# Mutational analysis of a minibinder against dihydrofolate reductase

Target, dihydrofolate reductase: MSVMQPVLSVIAAVSRNGVIGRDGDMPWRLSSDLKRFKALTMGAPIIMGRKTFESIGKPLPGRLNIVVTRNYDWAADGAMRVGSLDAALELATAHLESAEPDPDDPDAELPDEVFVIGGGEIYAQAMGMADTLYITEVLAEIEGDTHFPEIDPAVWEEVETEDVPAGEKDSHPTRFVVHERRTESN

Starting minibinder: MPLTRREAYREAARRLVRNQGRPHALERFRWELRRRGDPDGARVVLEVLRLFYRLLYEAYKGKDGDDEEFARTMREIAEEVLRRFEELYR

Computed backbone of the complex, before any changes:
């Protein structure tokens, strides 16, 4: 089946004590995790709040950058502004539905996933709608002012985990966890 | 019909190669299997995704790379995943 409703996924790095940010920035460096993030999201729409976009500092290449803000005067090259998460999802879905198969490889899989990449307000809104969480647990307790919403184990099942030692350019070891939303019948 | 473990792994590895090492091909396959009522097959696809990410970590720990090198590395990792499948099921 072609895309009728794309998979909505959340991708985040979260400290042991739930921190995702400090003073508008991330208080860690995880070069290995950035490679995974790029691999997961390339070609897919990404949805973020204005502060997250400004923290990244530029549109992420190869992905439709959707920025949620109620500031109608806000604009940035390479980003599509919308007023709400629902509007972001509509735009992302329309973008995916317009995707054409590569004529040189007509059997190639088309993207059918949309990613929410932060920050805290957008994560909180997305938790009720998301199908999948890609969580990098930063294995440290870190001071911060922005927190990821609670991941309720009655709602979310850990379906894959991997411990990742810190590489040379990583400030911390991590644990990568994939969560799927539980279903009553399934 | 649910896939055997071997069949799910083989198809995941082949899809990864066919899609230039881009992991969304595996995510699409995983959800396809779940919608079909094959959660065990879907779990195998997640195992392939884990192997892919472990190999990506090993390839890039301590390195900087541009976008072209990144794309080539993902293709090479996909080929390695397929090779490991072939070794496992000789």

All structures and binding outcomes described here were predicted computationally rather than measured.

## 1. Leu46→Phe

In the presence of Leu46→Phe, in binder helix 3, predicted binding was greatly enhanced. The starting design could not be placed reliably on the target, whereas the mutant settled with Phe46 against target Glu160, Phe176 and Val178. The larger, flat ring probably covered this partly hydrophobic strand surface better than leucine could. This mutant became the template.

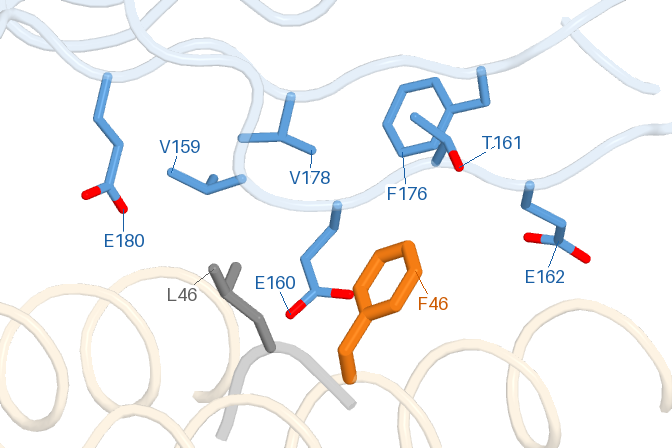
Leu46→Phe, with the old side chain in gray, the new one in orange and target residues, including Glu160, Phe176 and Val178, in blue. Each close-up shows one of several predicted models, with close polar atoms joined by dashes; the discussion ignores those that don't recur across predictions.

## 2. Gly62→Tyr

The Gly62→Tyr change, in a binder loop, helped predicted binding. Gly62 had grazed target Lys169, and Tyr62 made no persistent contact. Elsewhere, binder Glu27 left target Leu40, and binder Arg50 lost its hydrogen bond to the backbone of target Thr161. These contacts did not explain the gain. The mutation was carried forward.

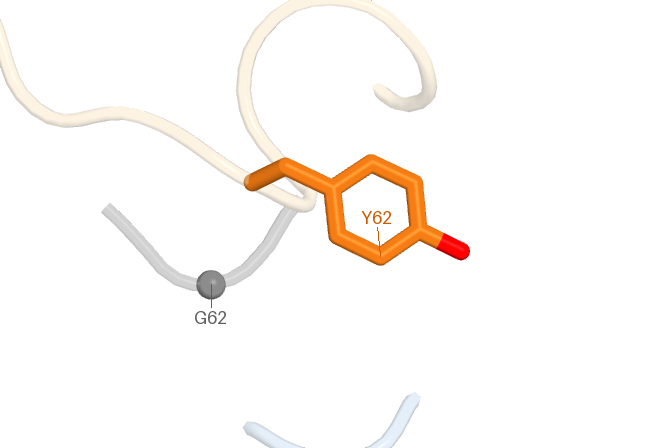
Gly62→Tyr, with the previous binder superposed on the new pose and no target residue near enough to show.

## 3. Trp31→Arg and Tyr57→Asn

After Trp31→Arg in helix 2 and Tyr57→Asn in helix 3, the binder showed a large gain in computed affinity over the template. Trp31 had rested against target Glu180. Arg31 instead lay against target Val7 and Glu113, forming a salt bridge with the latter and a hydrogen bond to target Tyr134. Asn57 kept the tyrosine's contact with target Ser32, while binder Asn19 and His24 gained contacts with target Glu109.

A cation plausibly suited this acidic region, although the effects of the two mutations were not separated. Both entered the template.

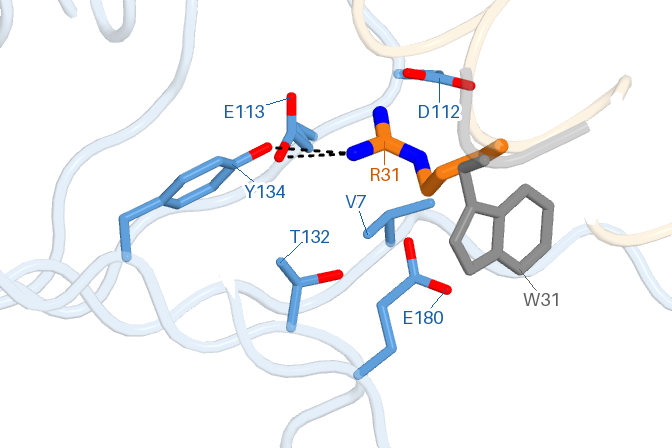
Trp31→Arg among target residues including Val7, Glu113, Tyr134 and Glu180.

## 4. Arg31→Tyr and Asp67→Ile

Carrying Arg31→Tyr and Asp67→Ile, the binder formed a far weaker predicted interaction than the template did. In the template, Arg31 paired with target Glu113, and Asp67, in helix 4, with target Lys38. Neither uncharged replacement could form a salt bridge, and the mutant had no reliable binding orientation. Either loss may have been responsible, and neither mutation was kept.

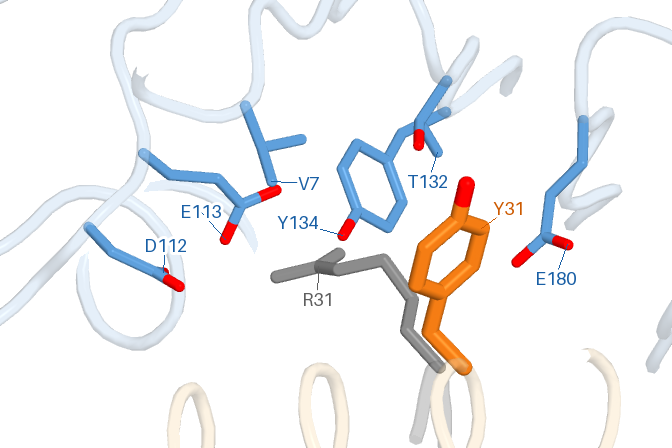
Arg31→Tyr, superposed on the template pose, near target Val7, Glu113 and Tyr134.

## 5. Tyr9→Trp

Tyr9→Trp in binder helix 1 was expected to leave affinity essentially intact. Neither aromatic residue contacted the target consistently. Binder Asn57 and Tyr60 gained hydrogen bonds to target Lys35 without evident benefit, and the template was unchanged.

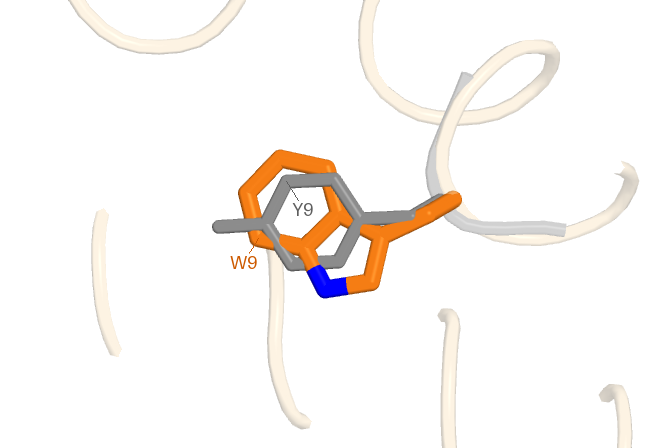
Tyr9→Trp, with no target residue close enough to be drawn.

## 6. Arg30→Asn

In the presence of Arg30→Asn, in helix 2, modelled binding was sharply diminished. A salt bridge with target Glu180 gave way to a hydrogen bond with target Glu160. Binder Arg34 also lost its salt bridge with target Glu157, and binder Glu27 its hydrogen bond to target Tyr134. The long, charged arginine may therefore have helped to seat the whole helix against the strands. Arg30 was retained.

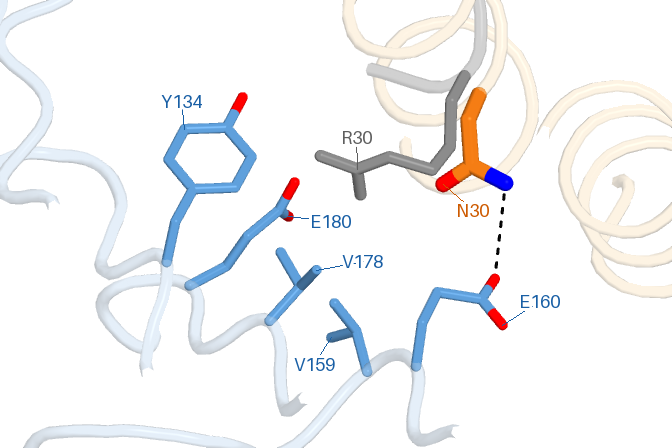
Arg30→Asn near target Tyr134, Glu160 and Glu180.

## 7. Arg28→Asp, Arg34→Tyr, Phe52→Met and Leu56→Ala

Together, Arg28→Asp, Arg34→Tyr, Phe52→Met and Leu56→Ala severely hurt predicted binding, leaving no well-defined complex. In helix 2, Arg28 had formed salt bridges with target Glu109 and Asp112, and Arg34 with target Glu157 and Glu180. In helix 3, Phe52 had brushed target Ala39 and Leu56 had rested on target Lys35. Removing two cations and adding a carboxylate beside an acidic loop was a likely cause, but no mutation could be singled out. All were discarded.

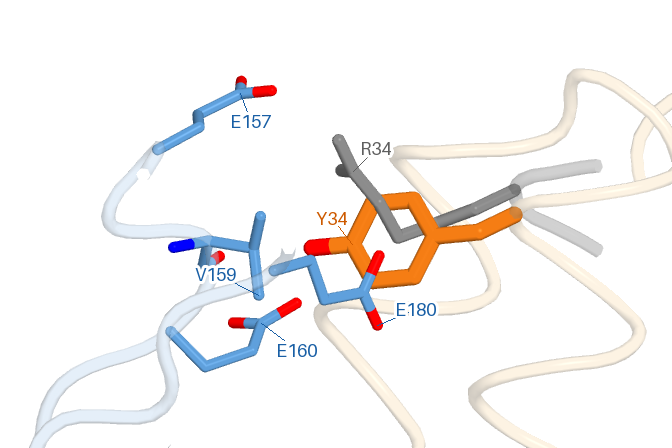
Arg34→Tyr, superposed on the template pose, near target Glu157, Val159 and Glu180.

## 8. Arg54→Glu, Asn57→Leu, Asp64→Leu and Phe70→Tyr

After Arg54→Glu, Asn57→Leu, Asp64→Leu and Phe70→Tyr, the binder showed a large loss in computed affinity and could not be positioned with confidence. In helix 3, Arg54 had paired with target Glu162 and Asn57 had touched target Ser32. Loop residue Asp64 had only skimmed target Lys169, while Phe70, in helix 4, had packed against target Lys38 and Ala39. Charge repulsion at position 54 or a poorly accommodated hydroxyl at position 70 could have contributed, but neither was tested alone. The template was kept.

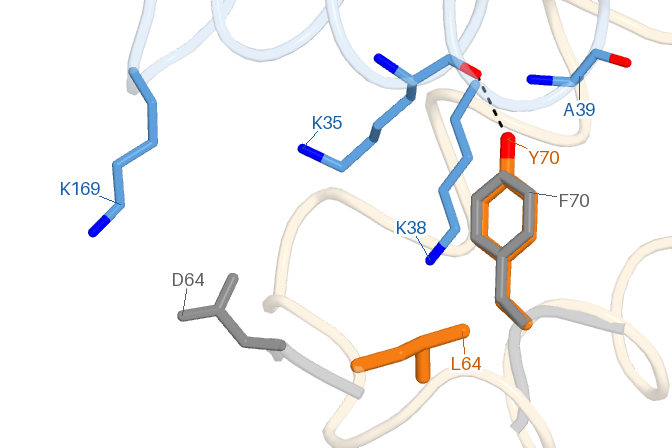
Phe70→Tyr and Asp64→Leu with target Lys35, Lys38, Ala39 and Lys169.

## 9. Phe46→Leu and Tyr53→Arg

Carrying Phe46→Leu and Tyr53→Arg, both in helix 3, the binder formed a much weaker modelled interaction than the template did. Leu46 touched target Val159 and Glu160 but lacked the ring's contacts with target Thr161, Glu162 and Phe176. Tyr53 had packed against target Arg36; Arg53 did so too, bringing like charges together, although it gained a salt bridge with target Glu160. Mutant 1 suggested that losing Phe46 was costly, and repulsion may have added to the penalty. Neither mutation was adopted.

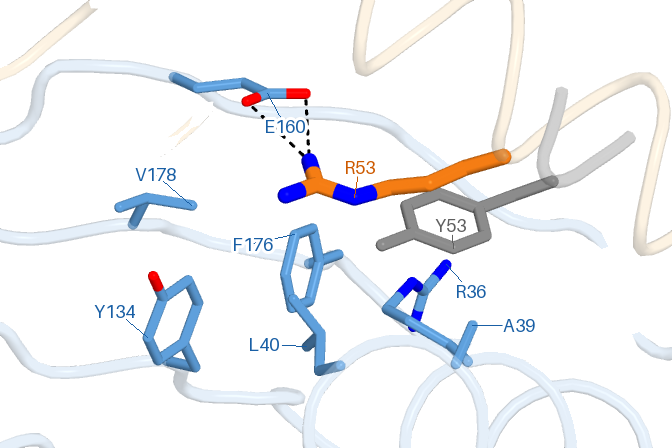
Tyr53→Arg near target Arg36, Glu160 and Phe176.

## 10. Arg10→Glu

Arg10→Glu in binder helix 1 was expected to leave affinity about the same. Neither side chain had a lasting target contact, which probably explained why charge reversal was tolerated. The template stayed as it was.

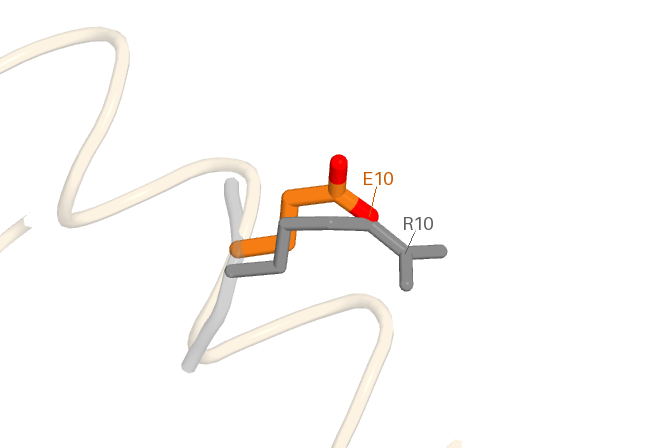
Arg10→Glu, with no target residue near enough to show.

## 11. Arg30→Glu

In the presence of Arg30→Glu, predicted binding was greatly diminished. The salt bridge from helix 2 to target Glu180 at this position disappeared, and the new carboxylate lay near the like-charged target Glu160. Binder His24 also lost its packing against target Glu109 and Pro111, and a new salt bridge between binder Arg34 and target Glu160 did not compensate. Because neutral asparagine had also fared poorly, loss of the arginine probably mattered apart from any repulsion. The mutation was dropped.

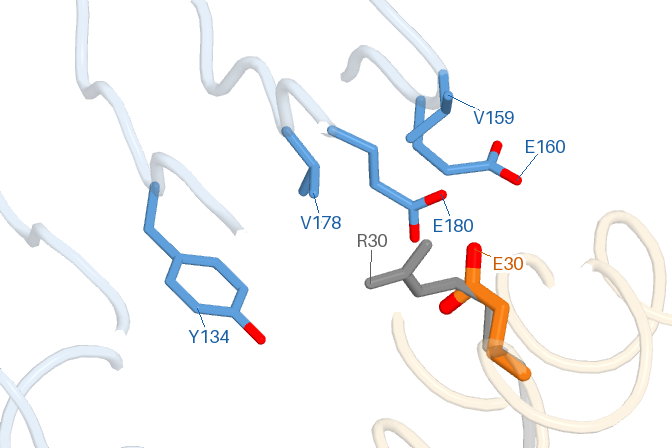
Arg30→Glu near target Val159, Glu160 and Glu180.

## 12. Arg28→Lys

The Arg28→Lys change, in helix 2, was roughly neutral for predicted binding. Lysine preserved the salt bridge with target Glu109 and the hydrogen bond to the backbone of target Leu110. It still touched target Asp112, though without a salt bridge. Either cation thus seemed adequate for this loop, and the template was not replaced.

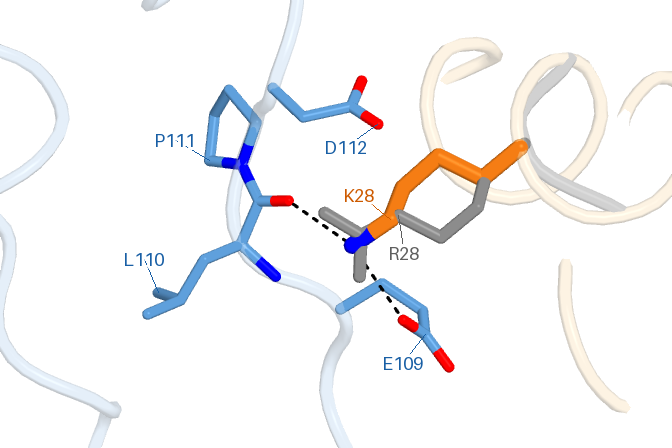
Arg28→Lys beside target Glu109, Leu110, Pro111 and Asp112.

## 13. Arg15→Asp

After Arg15→Asp, in helix 1, the binder showed a large loss in computed affinity relative to the template. Arg15 had formed a salt bridge with target Glu109, and the mutant yielded no dependable pose. Unlike the reversal at position 10, this one faced an acidic partner and presumably turned attraction into repulsion. Arg15 was retained.

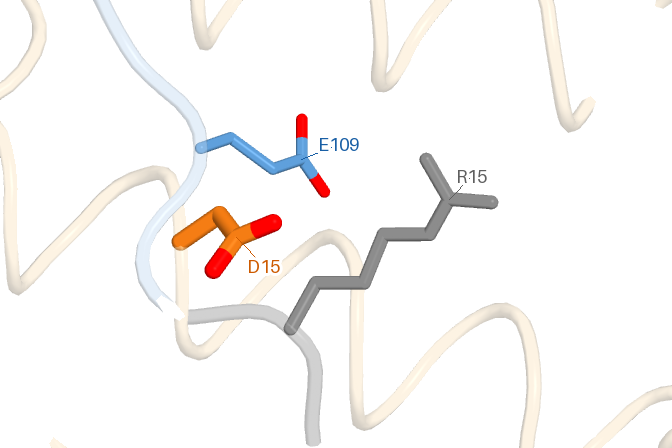
Arg15→Asp, superposed on the template pose, beside target Glu109.

## 14. Arg10→Glu, Arg28→Lys, Tyr62→Gly and Lys63→Glu

Carrying Arg10→Glu, Arg28→Lys, Tyr62→Gly and Lys63→Glu, the binder formed a stronger predicted interaction than the template did. Lys28 again engaged target Glu109, Leu110 and Asp112. Loop residues Tyr62 and Lys63 had grazed target Glu168 and Lys169, respectively, whereas Gly62, Glu63 and Glu10 made no persistent contacts. Binder Ala25 gained packing against target Glu109, and binder Asn57 gained hydrogen bonds to target Lys35.

The mutations at positions 10 and 28 had each been about neutral alone, suggesting a role for the loop changes or for the combination, but the contacts offered no clear cause. All four were adopted.

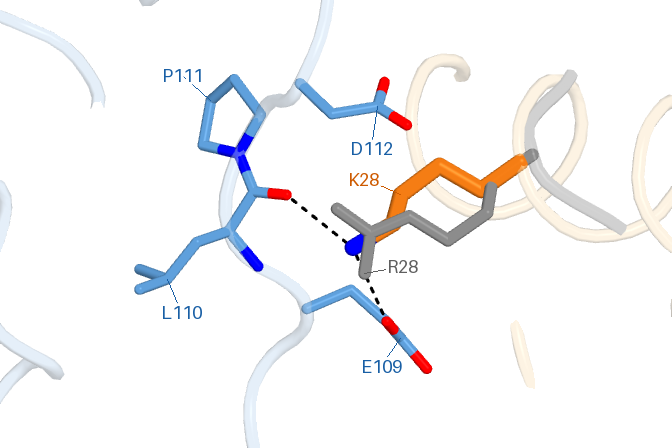
Arg28→Lys in the combined mutant, beside target Glu109, Leu110, Pro111 and Asp112.

## 15. Arg43→His

Arg43→His in binder helix 3 was expected to leave affinity largely unchanged. Arg43 had made only marginal contact with target Glu160, whereas His43 packed against it and formed a hydrogen bond. The closer contact brought no clear advantage, and the mutation was not kept.

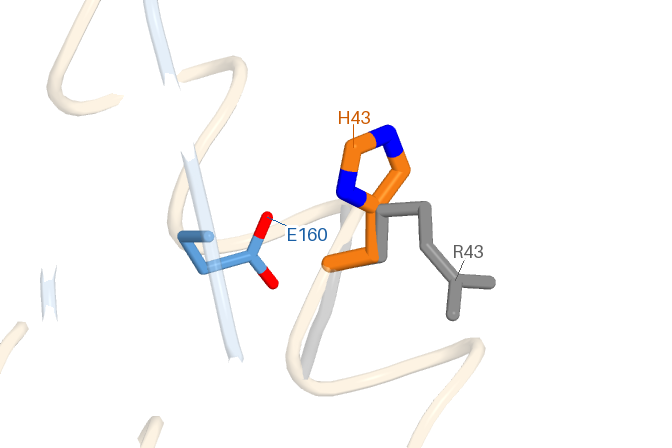
Arg43→His beside target Glu160.

## Final design and target preferences

Mutant 14 was the best design overall, with far better predicted binding than the starting minibinder. It carried Arg10→Glu, Arg28→Lys, Trp31→Arg, Leu46→Phe, Tyr57→Asn and Lys63→Glu, while position 62 had returned to glycine.

Final sequence: MPLTRREAYEEAARRLVRNQGRPHALEKFRRELRRRGDPDGARVVFEVLRLFYRLLNEAYKGEDGDDEEFARTMREIAEEVLRRFEELYR

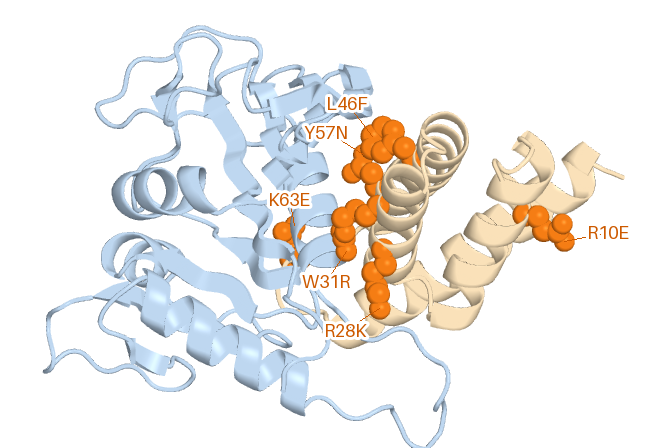
The final complex, with the target in pale blue, the binder in pale orange and side chains that differ from the start as orange spheres.

The predictions favored long, positively charged side chains facing the target's acidic loop and strands. Binder Arg15 and either lysine or arginine at position 28 paired with target Glu109. Binder Arg31 engaged target Asp112 and Glu113, binder Arg30 and Arg34 shared target Glu180, and binder Arg54 met target Glu162. An aromatic ring at binder position 46, against target Phe176, was strongly preferred to leucine. Single mutations supported the preferences at positions 15, 28, 30 and 46, whereas the others rested on combined mutants and contacts.

Along the target helix bearing Lys35, Arg36 and Lys38, the favored design presented aromatic Tyr53 and Phe70, polar Asn57 and acidic Asp67. The predictions argued against acidic or neutral replacements for the salt-bridging arginines and, less certainly, against a cation beside target Arg36. Binder positions 9, 10 and 43 tolerated the substitutions tried.